Tuning a nanobody against Anolis RMI2

The starting design is a 123-residue nanobody set against RecQ mediated genome instability 2 (RMI2) from Anolis, or possibly one domain of it. Every structure and binding effect described here is a computed prediction, not a measurement.

Target: MAQGAPRPSPSSSTSPPPVKVLASQLRRCCRRDPVDGWLLDRAEFGRRALAVPVVWMQGKVLSVEAGPGGGAVRLRDGSGCFVAEGAGGVPKGRPCLHAGKYVMVLGLVRSCGPGEPTLRALKLTDLSGNPLNEASWEAEVEELHRRVLP

Starting nanobody: QVQLVESGGGLVQAGGSLRLSCTASGRTDSIIVMAWFRQAPGKERDRVSAIDWDDGSTWYHDSVKGRFTISRDNAKNTVYLQMNSLKPEDTAVYYCAAQALSPADPTRLVWYWGQGTQVTVSS

Co-folded model of the target and the binder:
Amino acid sequence: MAQGAPRPSPSSSTSPPPVKVLASQLRRCCRRDPVDGWLLDRAEFGRRALAVPVVWMQGKVLSVEAGPGGGAVRLRDGSGCFVAEGAGGVPKGRPCLHAGKYVMVLGLVRSCGPGEPTLRALKLTDLSGNPLNEASWEAEVEELHRRVLP
Amino acid sequence: QVQLVESGGGLVQAGGSLRLSCTASGRTDSIIVMAWFRQAPGKERDRVSAIDWDDGSTWYHDSVKGRFTISRDNAKNTVYLQMNSLKPEDTAVYYCAAQALSPADPTRLVWYWGQGTQVTVSS
């Protein structure tokens, strides 16, 4: 019957997939604006900066802080430490919240710079069952940025 | 899903002011960013201003800095655009937009759009 006018849309209606990063990379990122989010400096790989709206990180749980909004968990990868806020409030996040667990975190970057980077957690997964997950992570991320990501 | 309803557009003389409002409903706890875009006749749509829904940090296009102010009221799920010192070149359809977690894949962000409100600035 009647045709509706198409809605205007940006050049992309869906964000790119999560980007695998190390804690040390987030210490070097900066915020351009709320929409484009955080820019990851990749000069050490000879690559231009990359926008990282959602990040994929992995680390060993060092400590857990209970609190409103799901608290926070502090993690370490081979390059440094980072914090995931709200981890107790995401689906199946609570089983990951024990020191010594090796955990995948999908999150939104909330802060960068000289301190420990902070994420808002979106999803956690316990990866402790296969020790190769931890052993291979740093090399996997470095290779990805050097050879695969644009 | 997120639904967005804009209001506050209209006709105004150059140098005047308008305040646009946009209220979100639906899965509003999934909203990460609220923004205003505009599209003038014969031009592509431009991002005018944006606000991070969590920490309140803002961004403005250079053409509106100092004249427009974005603000939010999280209790009402509402974003505002205060437009001062309006110029004829600000004439456009203004769209409210929200960037939110995708219900199909919560590791991705998607945009939702309002229907737009006309702002006309006459000389």

Numbering runs sequentially along each chain, without an antibody scheme. The nanobody's CDR3 loop lies along the target's Ser13 to Pro18 and reaches strand residues Leu106 and Leu122. CDR2 faces the target's Arg31, Pro34 and Arg110, while framework Arg47 pairs with the target's Asp33 and Asp36.

Each variant is compared with the parent sequence, the best design so far. Swapped residues always belong to the nanobody, and the residues they touch belong to the target.

Problem 1. CDR1's Asp29 grazes Arg120, and CDR3's Arg108 rests on Thr14, Pro16 and Pro17. What follows from swapping aspartate 29 to glutamine and arginine 108 to lysine?

Solution. The calculation disfavors this variant. It finds no reliable pose, so contacts cannot explain the result or single out either swap.

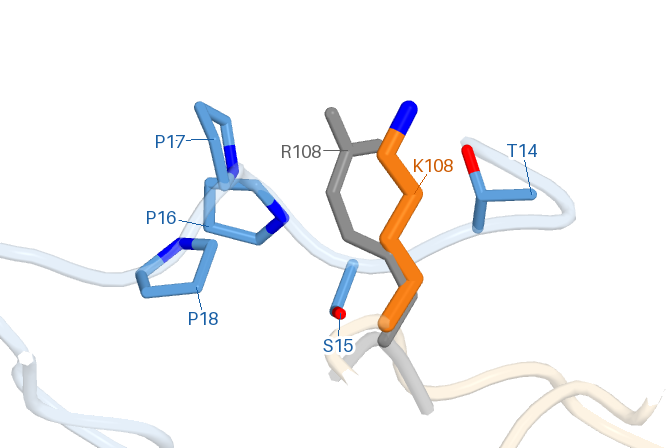
Arginine 108 to lysine beside target Thr14 to Pro18, with the old side chain gray, the new one orange and target residues blue. Dashes in these pictures mark polar contacts in a single prediction; the text counts only contacts that most of the models share.

Problem 2. CDR2's Asp55 forms a salt bridge with Arg31. What if aspartate 55 goes to lysine and the marginal aspartate 29 to asparagine?

Solution. The calculation is essentially indifferent, and the parent sequence stays. Asn29 still grazes Arg120, while Lys55 leans on Arg110 despite their like charges. The original bridge may contribute little.

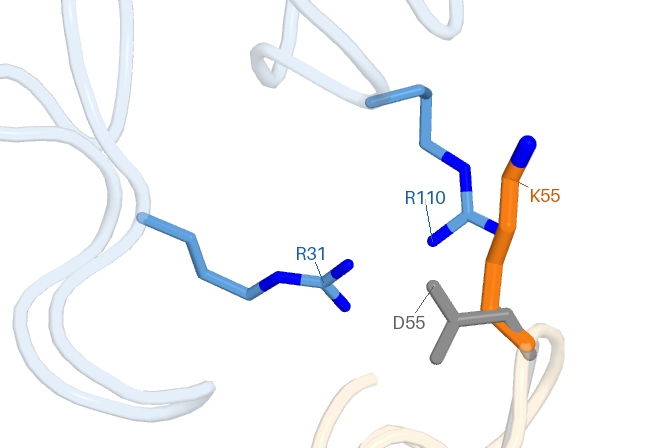
Aspartate 55 to lysine, with target Arg31 and Arg110.

Problem 3. CDR2's Ser57 hydrogen-bonds to Arg31, and Arg108 lies on Thr14 and two prolines. How do serine 57 to valine and arginine 108 to valine fare together?

Solution. The pair is favored by the calculation and enters the parent sequence. Val57 sits against Pro34, Val108 keeps only Thr14, and nanobody Thr107 shifts from Pro18 to Lys123. Compact nonpolar groups may suit these surfaces, though the credit cannot be divided.

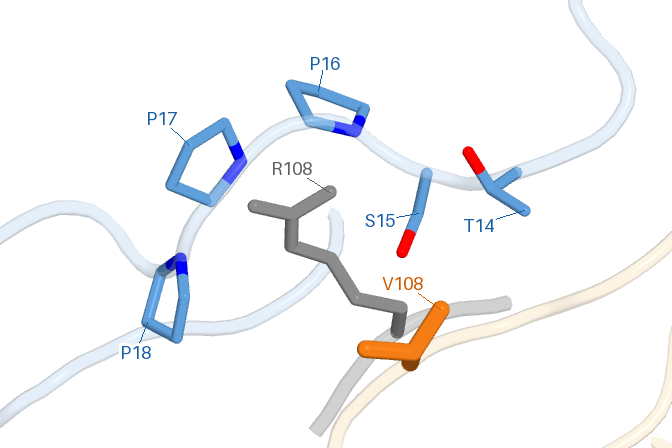
Arginine 108 to valine, alongside target Thr14 to Pro18.

Problem 4. Gln99 in CDR3 only brushes Val35. What does glutamine 99 to tyrosine do?

Solution. The calculation favors it, and Tyr99 is carried forward. The ring contacts both Ser15 and Val35, probably filling space between two target loops.

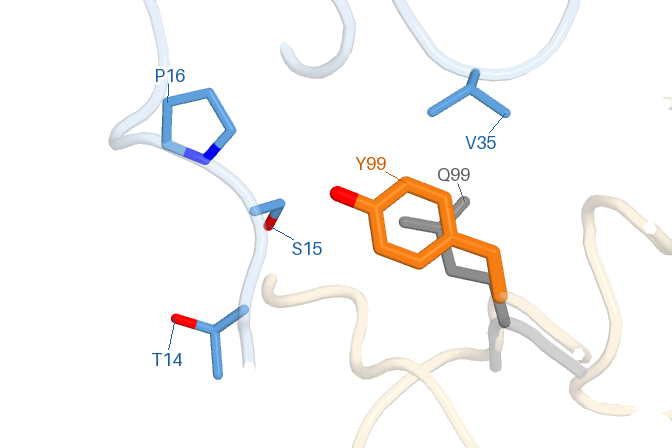
Glutamine 99 to tyrosine, with target Thr14, Ser15, Pro16 and Val35.

Problem 5. Val108 rests on Thr14. How does valine 108 to histidine compare?

Solution. Histidine is disfavored. It gives up Thr14 and merely skims Ser15, and nanobody Asp52 loses its salt bridge to Arg110. Valine's short branches seem to fit against threonine better than a polar ring does.

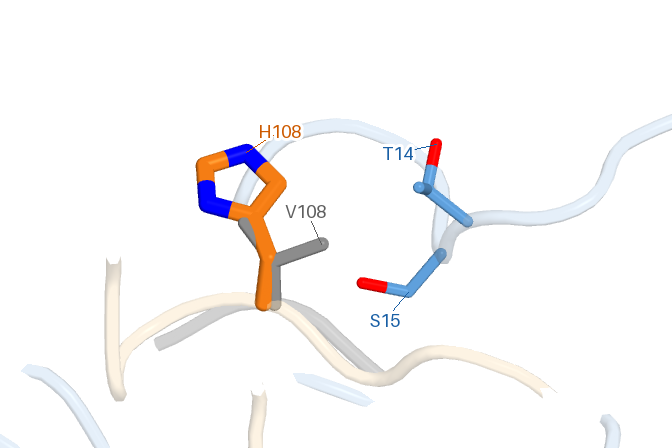
Valine 108 to histidine, near target Thr14 and Ser15.

Problem 6. CDR2's Asp52 forms salt bridges with both Arg31 and Arg110. What comes of aspartate 52 to tyrosine?

Solution. The calculation strongly disfavors the swap and settles on no trustworthy pose. A bulky neutral ring presumably cannot replace a small acid between two arginines.

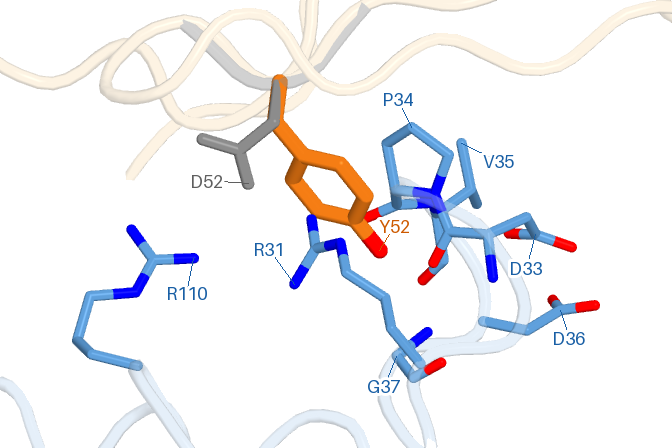
Aspartate 52 to tyrosine, laid onto the parent's pose, with target Arg31, Asp33 to Gly37 and Arg110.

Problem 7. CDR2's Ile51 hardly reaches Pro34, while CDR3's Leu101 lies against Leu122. What about isoleucine 51 to tyrosine with leucine 101 to phenylalanine?

Solution. This variant is heavily disfavored. Tyr51 finds no lasting contact and Phe101 keeps Leu122, while the Val57 contact with Arg31 and the Thr107 contact with Lys123 disappear. Either ring might distort its loop.

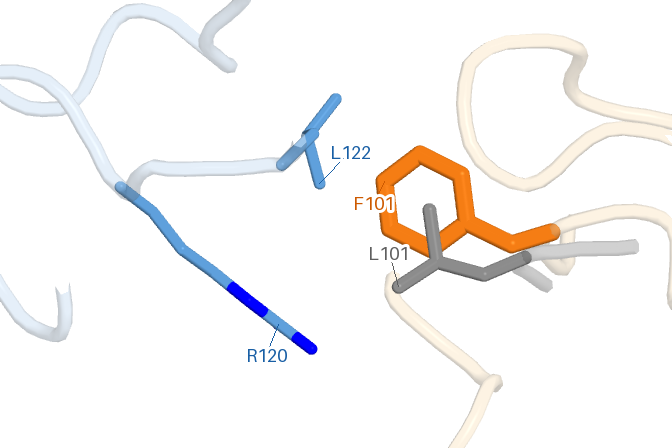
Leucine 101 to phenylalanine, with target Arg120 and Leu122.

Problem 8. CDR1's Val33 touches Pro34, and CDR3's Trp111 lies on Ser13 and Val35, with a backbone hydrogen bond to Ser13. What happens with valine 33 to methionine and tryptophan 111 to glutamine?

Solution. The calculation disfavors them by a wide margin, leaving no dependable pose. Losing the broad tryptophan ring is a plausible cause, but methionine could also be responsible.

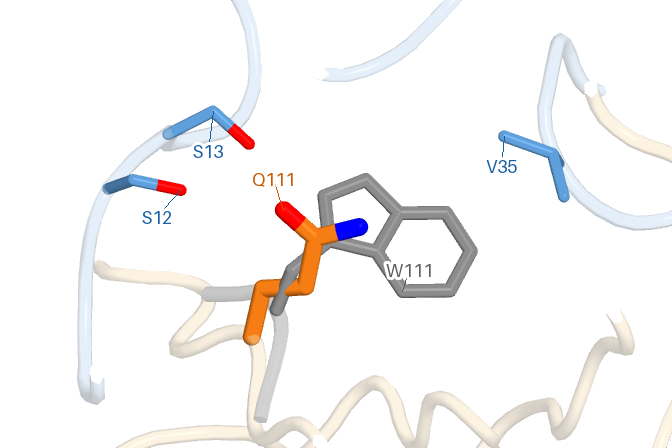
Tryptophan 111 to glutamine, laid onto the parent's pose, with target Ser12, Ser13 and Val35.

Problem 9. In the current parent sequence, Val57 lies against Arg31 and Val108 against Thr14. What is the effect of valine 57 to glycine with valine 108 to arginine?

Solution. The combination is strongly disfavored. Arg108 regains the prolines and hydrogen-bonds to the Ser15 backbone, but Gly57 scarcely meets Pro34. Nanobody Tyr99 also loses Ser15, and Asp54 its bridge to Arg110. Those losses may outweigh the gains, with neither swap isolated.

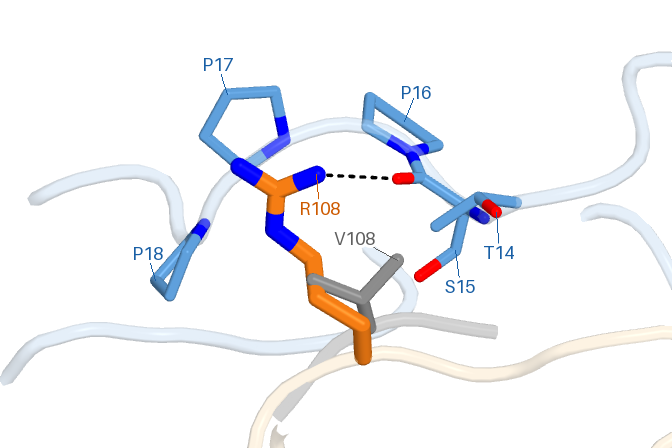
Valine 108 to arginine, beside target Thr14 to Pro18.

Problem 10. Asp55 now only grazes Arg31. How does aspartate 55 to valine turn out?

Solution. It is disfavored by the calculation. Val55 just brushes Arg110, and nanobody Asp52 loses its bridge to that arginine, although Asp54 gains one to Arg120. Since lysine was tolerated here in a double swap, a disturbed loop seems a likelier cause than lost charge alone.

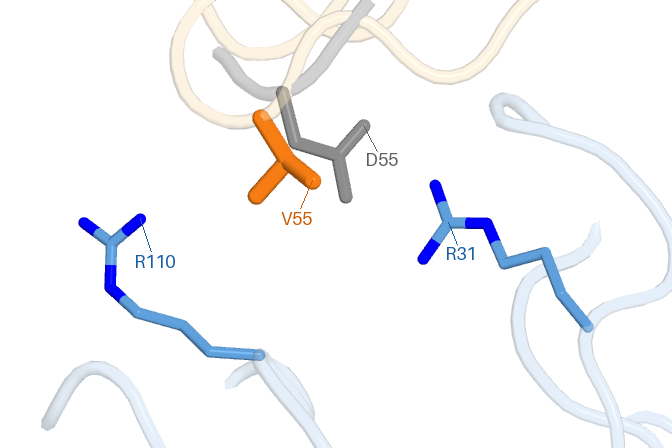
Aspartate 55 to valine, with target Arg31 and Arg110.

Problem 11. CDR3's Pro106 makes glancing contact with Leu122. What does proline 106 to isoleucine bring?

Solution. The calculation sharply disfavors it. Ile106 does settle against Leu122, but neighboring Thr107 loses Lys123. The branched side chain may push the loop out of position.

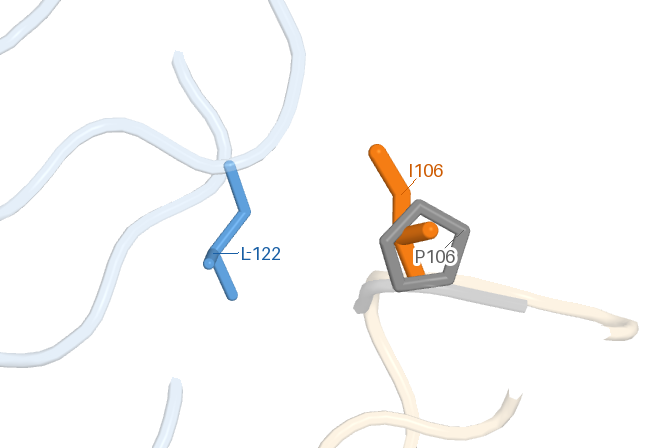
Proline 106 to isoleucine, next to target Leu122.

Problem 12. From that same glancing contact with Leu122, what about proline 106 to alanine?

Solution. Alanine is neither favored nor disfavored, so the parent keeps proline. The contact stays marginal, suggesting that small size matters more here than proline's rigid ring.

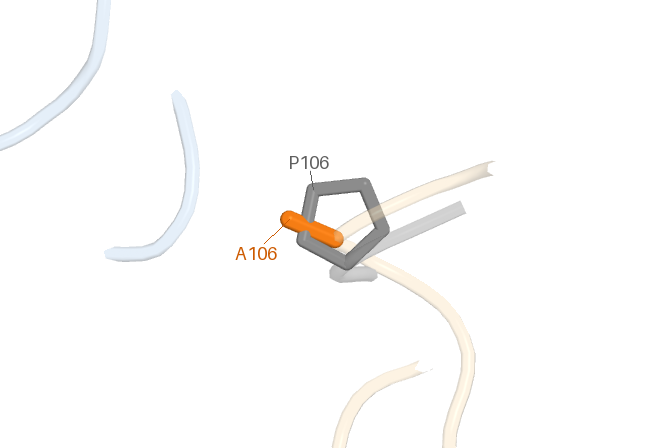
Proline 106 to alanine, with no target residue close enough to be drawn.

Problem 13. Asp55 skims Arg31, and Tyr99 spans Ser15 and Val35. How do aspartate 55 to tyrosine and tyrosine 99 to isoleucine perform?

Solution. Together they are greatly disfavored. Tyr55 lies on Arg110 and hydrogen-bonds to it, while nanobody Asp52 and Asp54 both lose their bridges there. Ile99 keeps only Val35. Displaced acids, a shorter reach or both could be to blame.

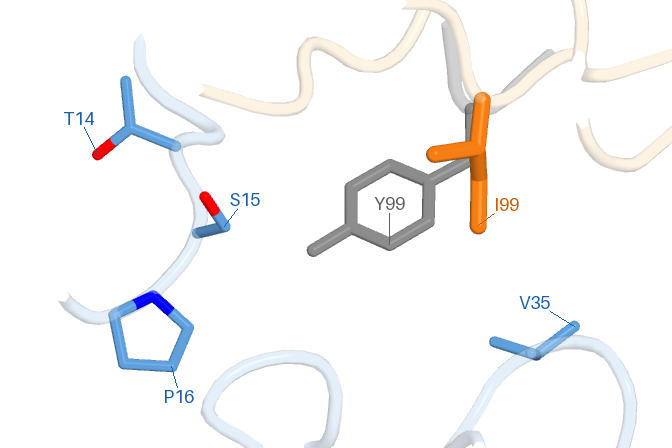
Tyrosine 99 to isoleucine, with target Thr14, Ser15, Pro16 and Val35.

Problem 14. Leu101 sits against Leu122. What results from leucine 101 to aspartate?

Solution. Aspartate is strongly disfavored, and no convincing pose emerges. A charge facing leucine would probably shed water without gaining a partner.

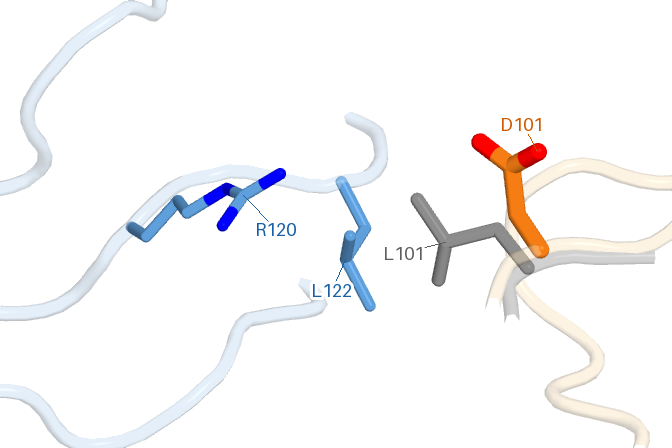
Leucine 101 to aspartate, with target Arg120 and Leu122.

Problem 15. CDR3's Thr107 touches Leu106 and Lys123. What changes with threonine 107 to tyrosine?

Solution. The calculation shows no real preference, and threonine stays. Tyr107 adds Pro18 and Leu122, while nanobody Asp52 trades Arg31 for Arg32 and Val57 leaves Arg31. Gains and losses may cancel.

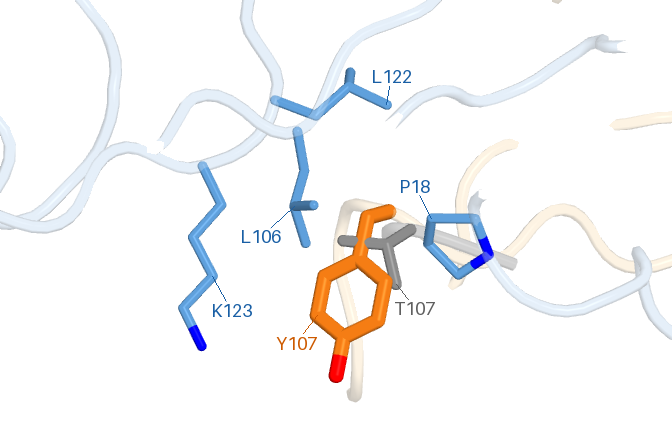
Threonine 107 to tyrosine, among target Pro18, Leu106, Leu122 and Lys123.

Problem 16. Tyr99 contacts Ser15 and Val35. Where does tyrosine 99 to serine lead?

Solution. The calculation disfavors serine by a large margin. Ser99 holds no steady contact, and nanobody Asp52 loses its bridge to Arg110. As with glutamine and isoleucine, the side chain seems unable to span both target loops.

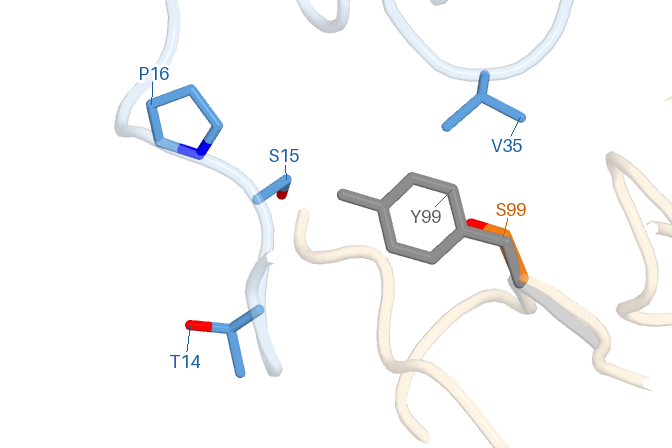
Tyrosine 99 to serine, with target Thr14, Ser15, Pro16 and Val35.

The best design overall is variant 4, combining serine 57 to valine, arginine 108 to valine and glutamine 99 to tyrosine. The calculation strongly favors it over the start, with moderate confidence in its interface.

Final nanobody: QVQLVESGGGLVQAGGSLRLSCTASGRTDSIIVMAWFRQAPGKERDRVSAIDWDDGVTWYHDSVKGRFTISRDNAKNTVYLQMNSLKPEDTAVYYCAAYALSPADPTVLVWYWGQGTQVTVSS

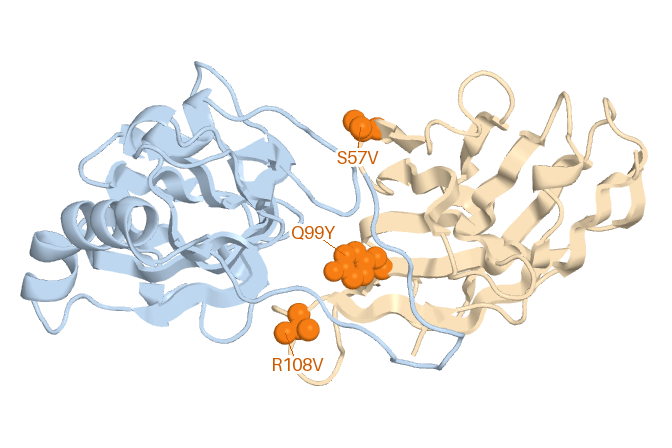
The whole final complex, with the target pale blue, the nanobody pale orange and side chains that differ from the start as orange spheres.

The predictions favor a large ring at nanobody position 99, where tyrosine joins the target's Ser15 and Val35. They also favor a small acid at 52 between the target's Arg31 and Arg110, supported by nanobody Asp54. Nonpolar side chains suit the other tested contacts: leucine at 101 against target Leu122, and valines at 57 and 108, whose benefit appears as a pair. Nanobody Trp111 and Leu109 hold the target's Ser13 and Ser15 through backbone hydrogen bonds, and Arg47 pairs with its Asp33 and Asp36, though none is tested alone.

The predictions argue against a negative charge at nanobody position 101, a branched side chain at 106, histidine at 108, valine at 55 and shrinking 99. Position 107 accepts a ring without benefit. Extra contacts alone do not ensure better predicted binding, and every variant seen to break the bridge from nanobody Asp52 to target Arg110 is disfavored.